Designing a minibinder against a universal stress protein

The target was a universal stress protein from the Bacteroidota/Chlorobiota group: MKLRKVLVTTDLSDESRSAVEYAAWLAEGHGAEVVLLYCVDNIPSVAYHTVDLTFDRFREELVRQERRRLDAFAASFGKRLPVPLTVVMTEGNASAAILRYAEKHRIDQIVMNTHGRTGIQHAVLGSIAEKVVRHAPCPVTTIRSASPPRPRSSGKRVSSR

The starting design was an 88-residue minibinder: MLREELERLIEELKELDPKFAEIFEDVLDFFDRGKSHIGMMIIDYVVDEYRKTGKKDPEILEVLEEFRDVLTEFYEELKKESGERSGR

Co-folded model of the target and the binder:
């Protein structure tokens, strides 16, 4: 199919860099653009008000800090990526935000890592990736960051699911 | 160990004030999703602001402070295991 827009997601971890690099490589080969999406989760303000805490300044500082982290993450690639990144930060539920962005902007391919930061050893897919794979309006490529690749064979394990 | 202690403290908070327990459950969820720095920001904010309230319950404050202490230790362990340097 035509590949014009690639969406890659990040949680700002070093592990997510491999997905960004893969997305950039894929996009270069097709003359596509890359959008880097980071979603800052909502923090429910109602609970804070119920315990007599104010939320506004805390939220503003959190968003400011997260924007700085995202900008630093994107800048850390320097000029070494073969295509530029369009950097987007949004708030809310991550899987819903990813899916909504992909639909609205007619994304042709989503790229993401299989797990979040310290995902851990036993889960096959992180919960965000699982929801995105189930509901995406386009193909999804999932990346393992440290690739000991070896035998693709799934006959012994179900790692290829 | 530290994770089990944090969960136990949340259960204690449920008996004292369920809304704090909800906030702290969200904090652990941030840790589980690899966003522990956000969780630490939330804990520090909640404990510091509650300490300032004029009608704070000392029993609740004690549990909040204990949770922050244990969570801080857990945070440092996670940073060592990942090799990730925080952006402090």
């Amino acid at each position: 199919m035509k590949l014009r827009k690639v969406l890659v997601t990040t949680d700002l971890s070093d592990e997510s860099r491999s997905a960004v690099e893969y997305a950039a490589w894929l996009a270069e080969g097709h003359g596509a653009e890359v959008v880097l999406l980071y979603c800052v989760d909502n923090i429910p303000s109602v609970a804070y008000h119920t315990v007599d805490l104010t939320f506004d300044r805390f939220r503003e500082e959190l968003v400011r800090q997260e924007r700085r982290r995202l900008d630093a993450f994107a800048a850390s690639f320097g000029k070494r990526l073969p295509v530029p990144l369009t950097v987007v930060m949004t708030e809310g539920n991550a899987s819903a935000a990813i899916l909504r962005y992909a639909e609205k902007h007619r994304i042709d391919q989503i790229v993401m890592n299989t797990h979040g930061r310290t995902g851990i050893q036993h889960a096959v897919l992180g919960s965000i990736a699982e929801k995105v794979v189930r509901h995406a309006p386009c193909p999804v490529t999932t990346i393992r960051s440290a690739s000991p690749p070896r035998p693709r064979s799934s006959g012994k394990r179900v790692s290829s699911r | 160990m530290l994770r089990e202690e944090l969960e136990r403290l949340i259960e204690e908070l449920k008996e004292l004030d369920p809304k704090f327990a909800e906030i702290f459950e969200d904090v652990l969820d941030f840790f589980d999703r690899g966003k522990s720095h956000i969780g630490m920001m939330i804990i520090d904010y909640v404990v510091d602001e509650y300490r300032k309230t004029g009608k704070k319950d000392p029993e609740i404050l004690e549990v909040l402070e204990e949770f922050r202490d244990v969570l801080t230790e857990f945070y440092e362990e996670l940073k060592k295991e990942s090799g990730e340097r925080s952006g402090r």

The site on the target ran mainly from D41 to R69, through loops and helices, with R117 and T118 nearby. It combined hydrophobic side chains, such as L53, F58 and L62, with charged ones, such as D41, E66 and R69. The starting binder met it with its second and third helices and the loop between them. All structures and outcomes here were computed, and none was measured by experiment. Each trial altered the template, meaning the best design so far, and was compared with it.

Trial 1. The R88Q variant was predicted to bind about as tightly as the template. Neither arginine nor glutamine kept up a contact with the target from the binder's last position, so the charge there appeared to matter little. Elsewhere, binder F30 lost its packing with target I43, at no evident cost. The template was unchanged.

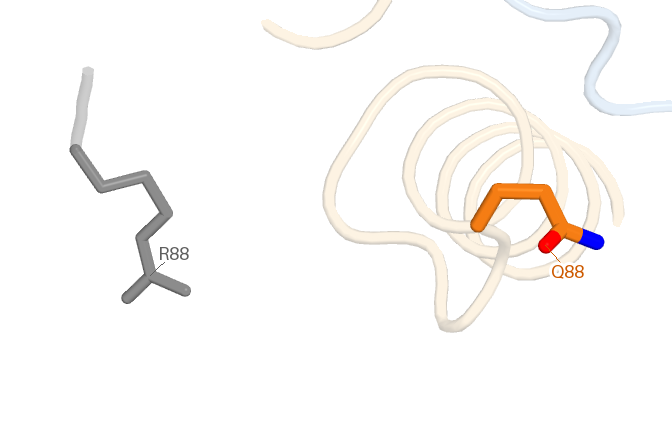
Close-up of R88Q, with the old binder laid onto the new pose and no target residue near enough to draw; close-ups show old side chains in gray, new ones in orange and target residues in blue. Throughout, dashed lines are the polar contacts of just the one model drawn; a bond that most other predictions lack is treated as absent in the text.

Trial 2. It seemed that K19V, F30Y and Y45V together left predicted affinity lower. In the template's second helix, K19 had rested against target T50, and F30 against target D41 and I43. In its third, Y45 had hydrogen-bonded to the backbone of target T54 and leaned on target F58. Valine could supply neither that bond nor the ring's reach. The variant could not be placed reliably on the target, however, so this explanation was only an inference. The changes were dropped.

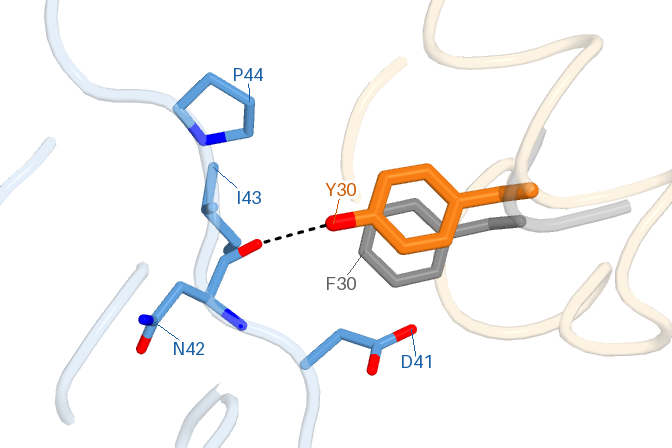
Close-up of F30Y with target D41, N42, I43 and P44.

Trial 3. With D26Y, Y45L and V46Y, the binder was expected to bind less readily. Binder D26 had only grazed target P44, while binder V46 had sat against target Y48 and L53. Tyrosines may have crowded these places, and leucine at 45 again removed the hydrogen-bonding hydroxyl. No dependable model of the complex emerged to separate these possibilities, and the template stood.

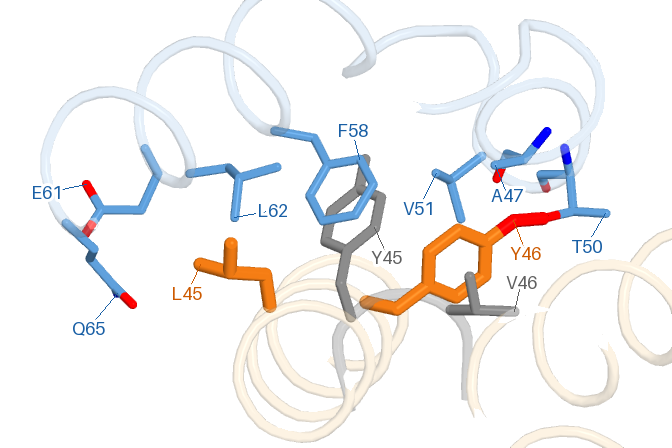
Close-up of Y45L and V46Y with target A47, T50, V51, F58, E61, L62 and Q65.

Trial 4. The variant carrying I38Y, Y45K and E49R was modelled as a worse binder than the template and was set aside. Binder I38 had lightly brushed target I43 and L62, and binder E49 had lain against target L53. The changes added bulk and positive charge to the third helix, and the binding arrangement became uncertain. Losing Y45 was common to trials 2 to 4, which suggested that it mattered, although it was never changed alone.

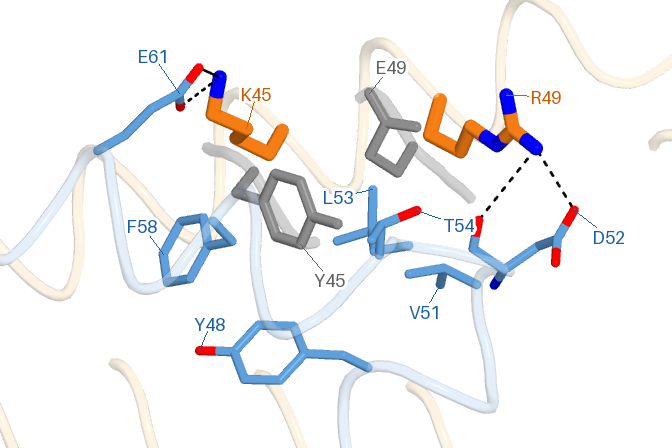
Close-up of Y45K and E49R with target Y48, V51, D52, L53, T54, F58 and E61.

Trial 5. D17L, G34L and L78D, evaluated together, hurt predicted binding. Of the original residues, only binder G34 had approached the target, just reaching R117. Glycine permits loop conformations that leucine resists, and aspartate in place of L78 could have destabilized the binder's fourth helix. Both ideas remained conjecture without a trustworthy pose. The template was retained.

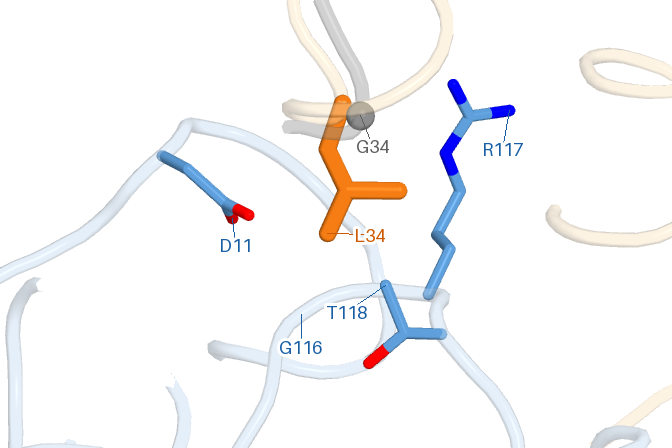
Close-up of G34L with target D11, G116, R117 and T118.

Trial 6. The I42L, G54P and S82K variant was predicted to bind more tightly than the template. In the third helix, I42 had contacted target I43, Y48 and F58, whereas L42 met Y48, F55 and F58. Leucine branches farther from the backbone and may have fitted these aromatic rings better. Binder P54 stayed clear of the target but could have stiffened its loop, and binder K82 only skimmed target R117. Binder F20 also shifted from target V51 to L53, binder D26 gained a hydrogen bond to target Y48, and binder Y45 gained packing with target T54, while binder I23 left target A47. No single change could be credited, and all three entered the template.

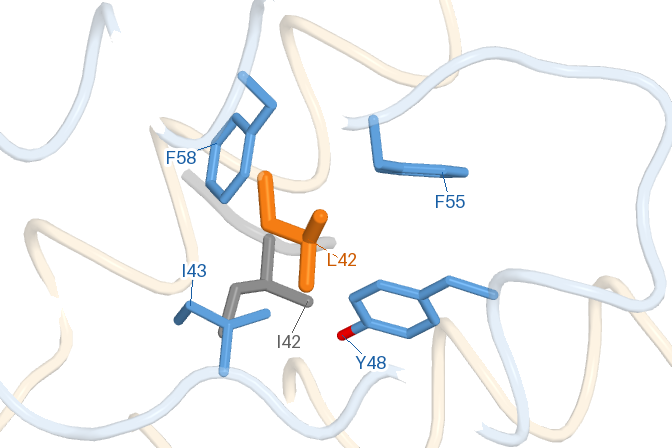
Close-up of I42L with target I43, Y48, F55 and F58.

Trial 7. K19I appeared to leave computed affinity about where it was. The binder's lysine had lain against target T50 and hydrogen-bonded to its backbone, while isoleucine touched target V51 instead. A polar contact was thus exchanged for a hydrophobic one, apparently of similar worth. Binder Y45 also lost its packing with target T54. The change was not adopted.

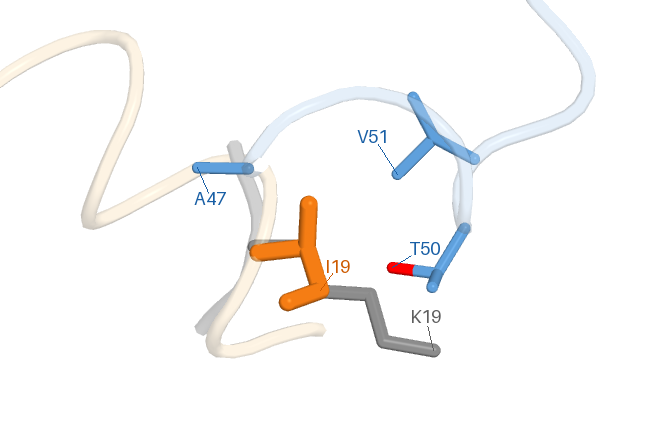
Close-up of K19I with target A47, T50 and V51.

Trial 8. Given R33F, K35E and I38A, the binder was expected to bind far less readily. Binder R33 and K35 had both formed salt bridges with target D41, and binder I38 had nestled against target L62. The changes removed both positive charges, introduced a negative one where it could repel D41, and shortened a hydrophobic side chain. Any of these could have contributed, and the variant had no credible docked arrangement. It was discarded.

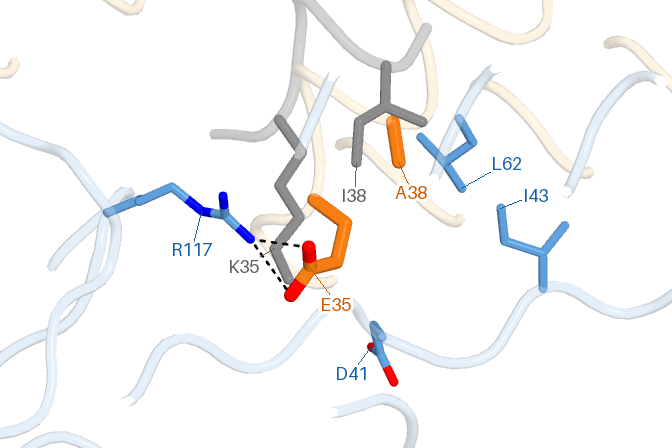
Close-up of K35E and I38A with target D41, I43, L62 and R117.

Trial 9. The T53L variant was modelled as a better binder than the template. In the loop after the binder's third helix, threonine had scarcely reached the target's own L53. The longer, nonpolar leucine settled against it, probably burying more hydrophobic surface. Binder F20 also regained target V51, while binder Y45 lost its packing with target T54. Because this change came alone, the gain could be assigned to it, and it joined the template.

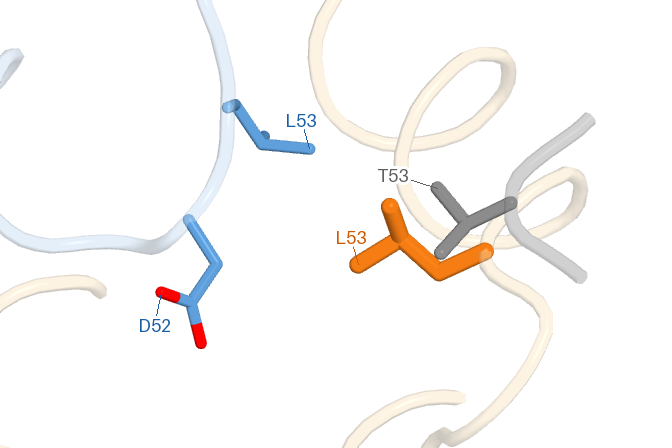
Close-up of binder T53L with target D52 and L53.

Trial 10. L9I neither helped nor hurt predicted binding appreciably. This position in the binder's first helix made no lasting contact with the target as either residue, and the swap preserved size and hydrophobicity. The template kept leucine.

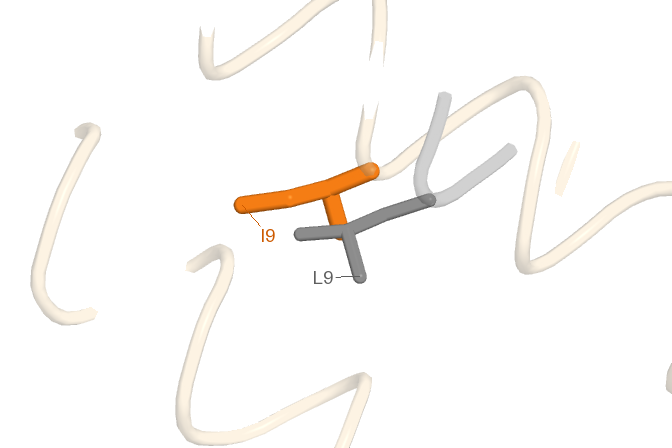
Close-up of L9I, with no target residue near enough to draw.

Trial 11. The I23V, L53A and R85I variant was predicted to bind less tightly than the template. Binder I23 had contacted target Y48 and V51, but the smaller valine reached only Y48. Alanine at binder position 53 lost the contact with target L53, consistent with the need for length suggested by trial 9. Binder position 85 remained out of contact. A new backbone hydrogen bond from binder G34 to target R117 evidently did not make up the loss, and the changes were dropped.

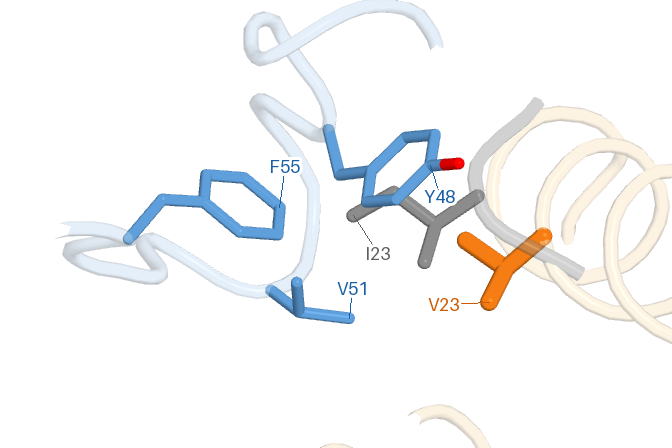
Close-up of I23V with target Y48, V51 and F55.

Trial 12. It seemed that K19I, I23L and F30Y left predicted affinity higher. All three lay in the binder's second helix. Position 19 moved from target T50 and V51 to H49 and T50, and position 23 from target Y48 and V51 to P44, V46 and A47. Binder F30 had hardly met target D41 and N42, whereas Y30 rested on P44, a natural partner for an aromatic ring. Binder E22, L42 and L53 gained contacts with target V46, P44 and D52, respectively, although binder F20 lost target V51 and binder D26 lost its bond to target Y48. K19I had been neutral alone and F30Y had belonged to a losing set, so the gain may have come from I23L or from the combined repacking. All three were carried forward.

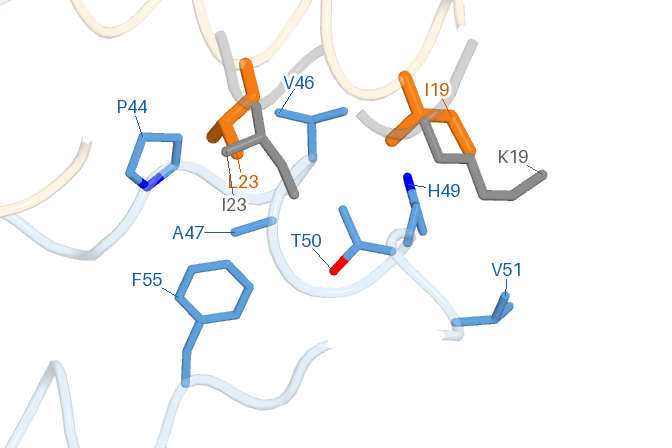
Close-up of I23L and K19I with target P44, V46, A47, H49, T50, V51 and F55.

Trial 13. With E15P, D26S and E84L, the binder was expected to bind more readily. Binder S26 lay against target P44 just as aspartate had, and binder positions 15 and 84 remained away from the target. The contacts therefore did not explain the gain. A small, uncharged residue may have been easier to bury beside proline, but that change was not isolated. This variant became the template.

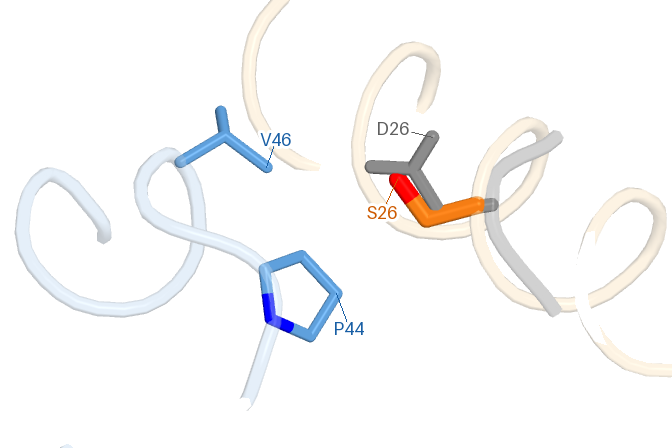
Close-up of D26S with target P44 and V46.

Trial 14. The L6A, P18K and D48E variant was modelled as about as good a binder as the template. These positions, in the binder's first, second and third helices, did not engage the target before or after, which probably explained the tolerance. None of the changes was kept.

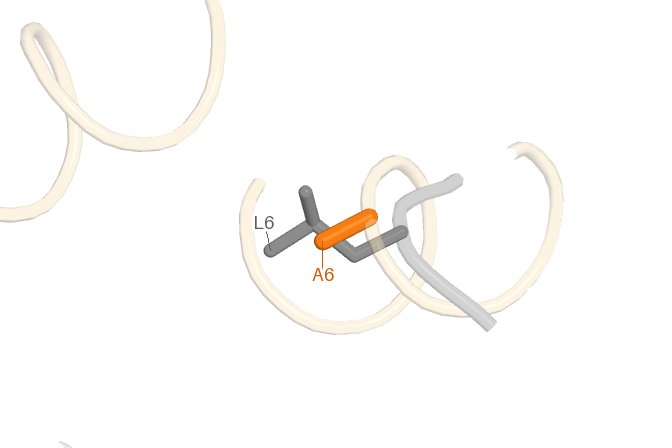
Close-up of L6A, with no target residue near enough to draw.

Trial 15. L9I, evaluated on the newer template, again neither helped nor hurt predicted binding appreciably. Both side chains stayed off the interface, and the template was unchanged.

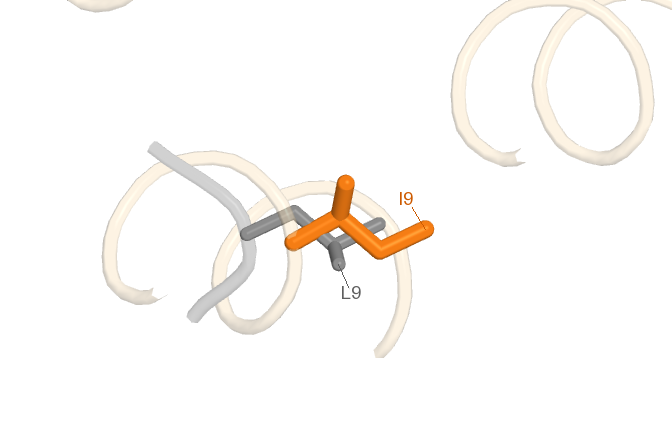
Close-up of L9I on the newer template, with no target residue near enough to draw.

The best design overall came from trial 13 and combined E15P, K19I, I23L, D26S, F30Y, I42L, T53L, G54P, S82K and E84L. It was predicted to bind far better than the start, with a confidently modelled interface.

Its sequence was: MLREELERLIEELKPLDPIFAELFESVLDYFDRGKSHIGMMLIDYVVDEYRKLPKKDPEILEVLEEFRDVLTEFYEELKKEKGLRSGR

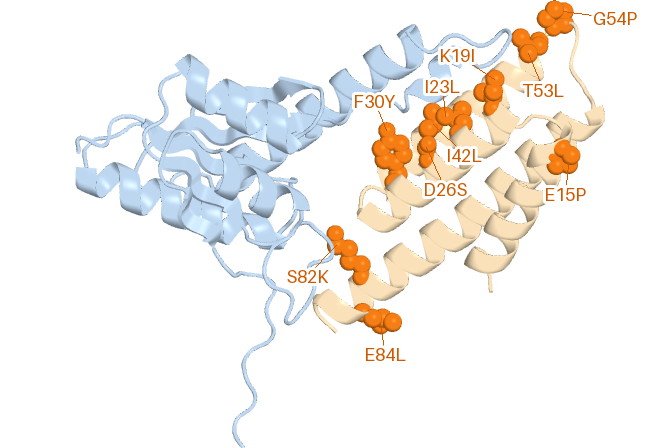
The whole final complex, with the target in pale blue, the binder in pale orange and side chains that differ from the start as orange spheres.

For this target, the predictions favored a broad hydrophobic face with polar anchors. On the binder's second helix, that meant I19, F20, L23 and Y30 along the target's P44 to L53 stretch, with a small S26 beside target P44. On the third, it meant I38, M41, L42 and V46 over the patch formed by target F55, F58 and L62. Binder Y45 supplied both an aromatic ring and a hydrogen bond to the backbone of target T54. The clearest single preference was for a long nonpolar side chain at binder position 53, facing target L53.

The favored design also kept positive R33 and K35 opposite target D41, and glycine at 34 with its backbone bonded to target R117. Binder H37 hydrogen-bonded to target E66 and R69, and negative binder E49 paired with target R57. Binder K52 and K82 sat near the like charges of target R57 and R117, so their presence was no evidence that lysine suited those places. The predictions argued against replacing Y45, removing the positive charges facing target D41, putting a bulky residue at 34, or shrinking the side chains at 23, 38 and 53, although each of these warnings came from changes made in combination.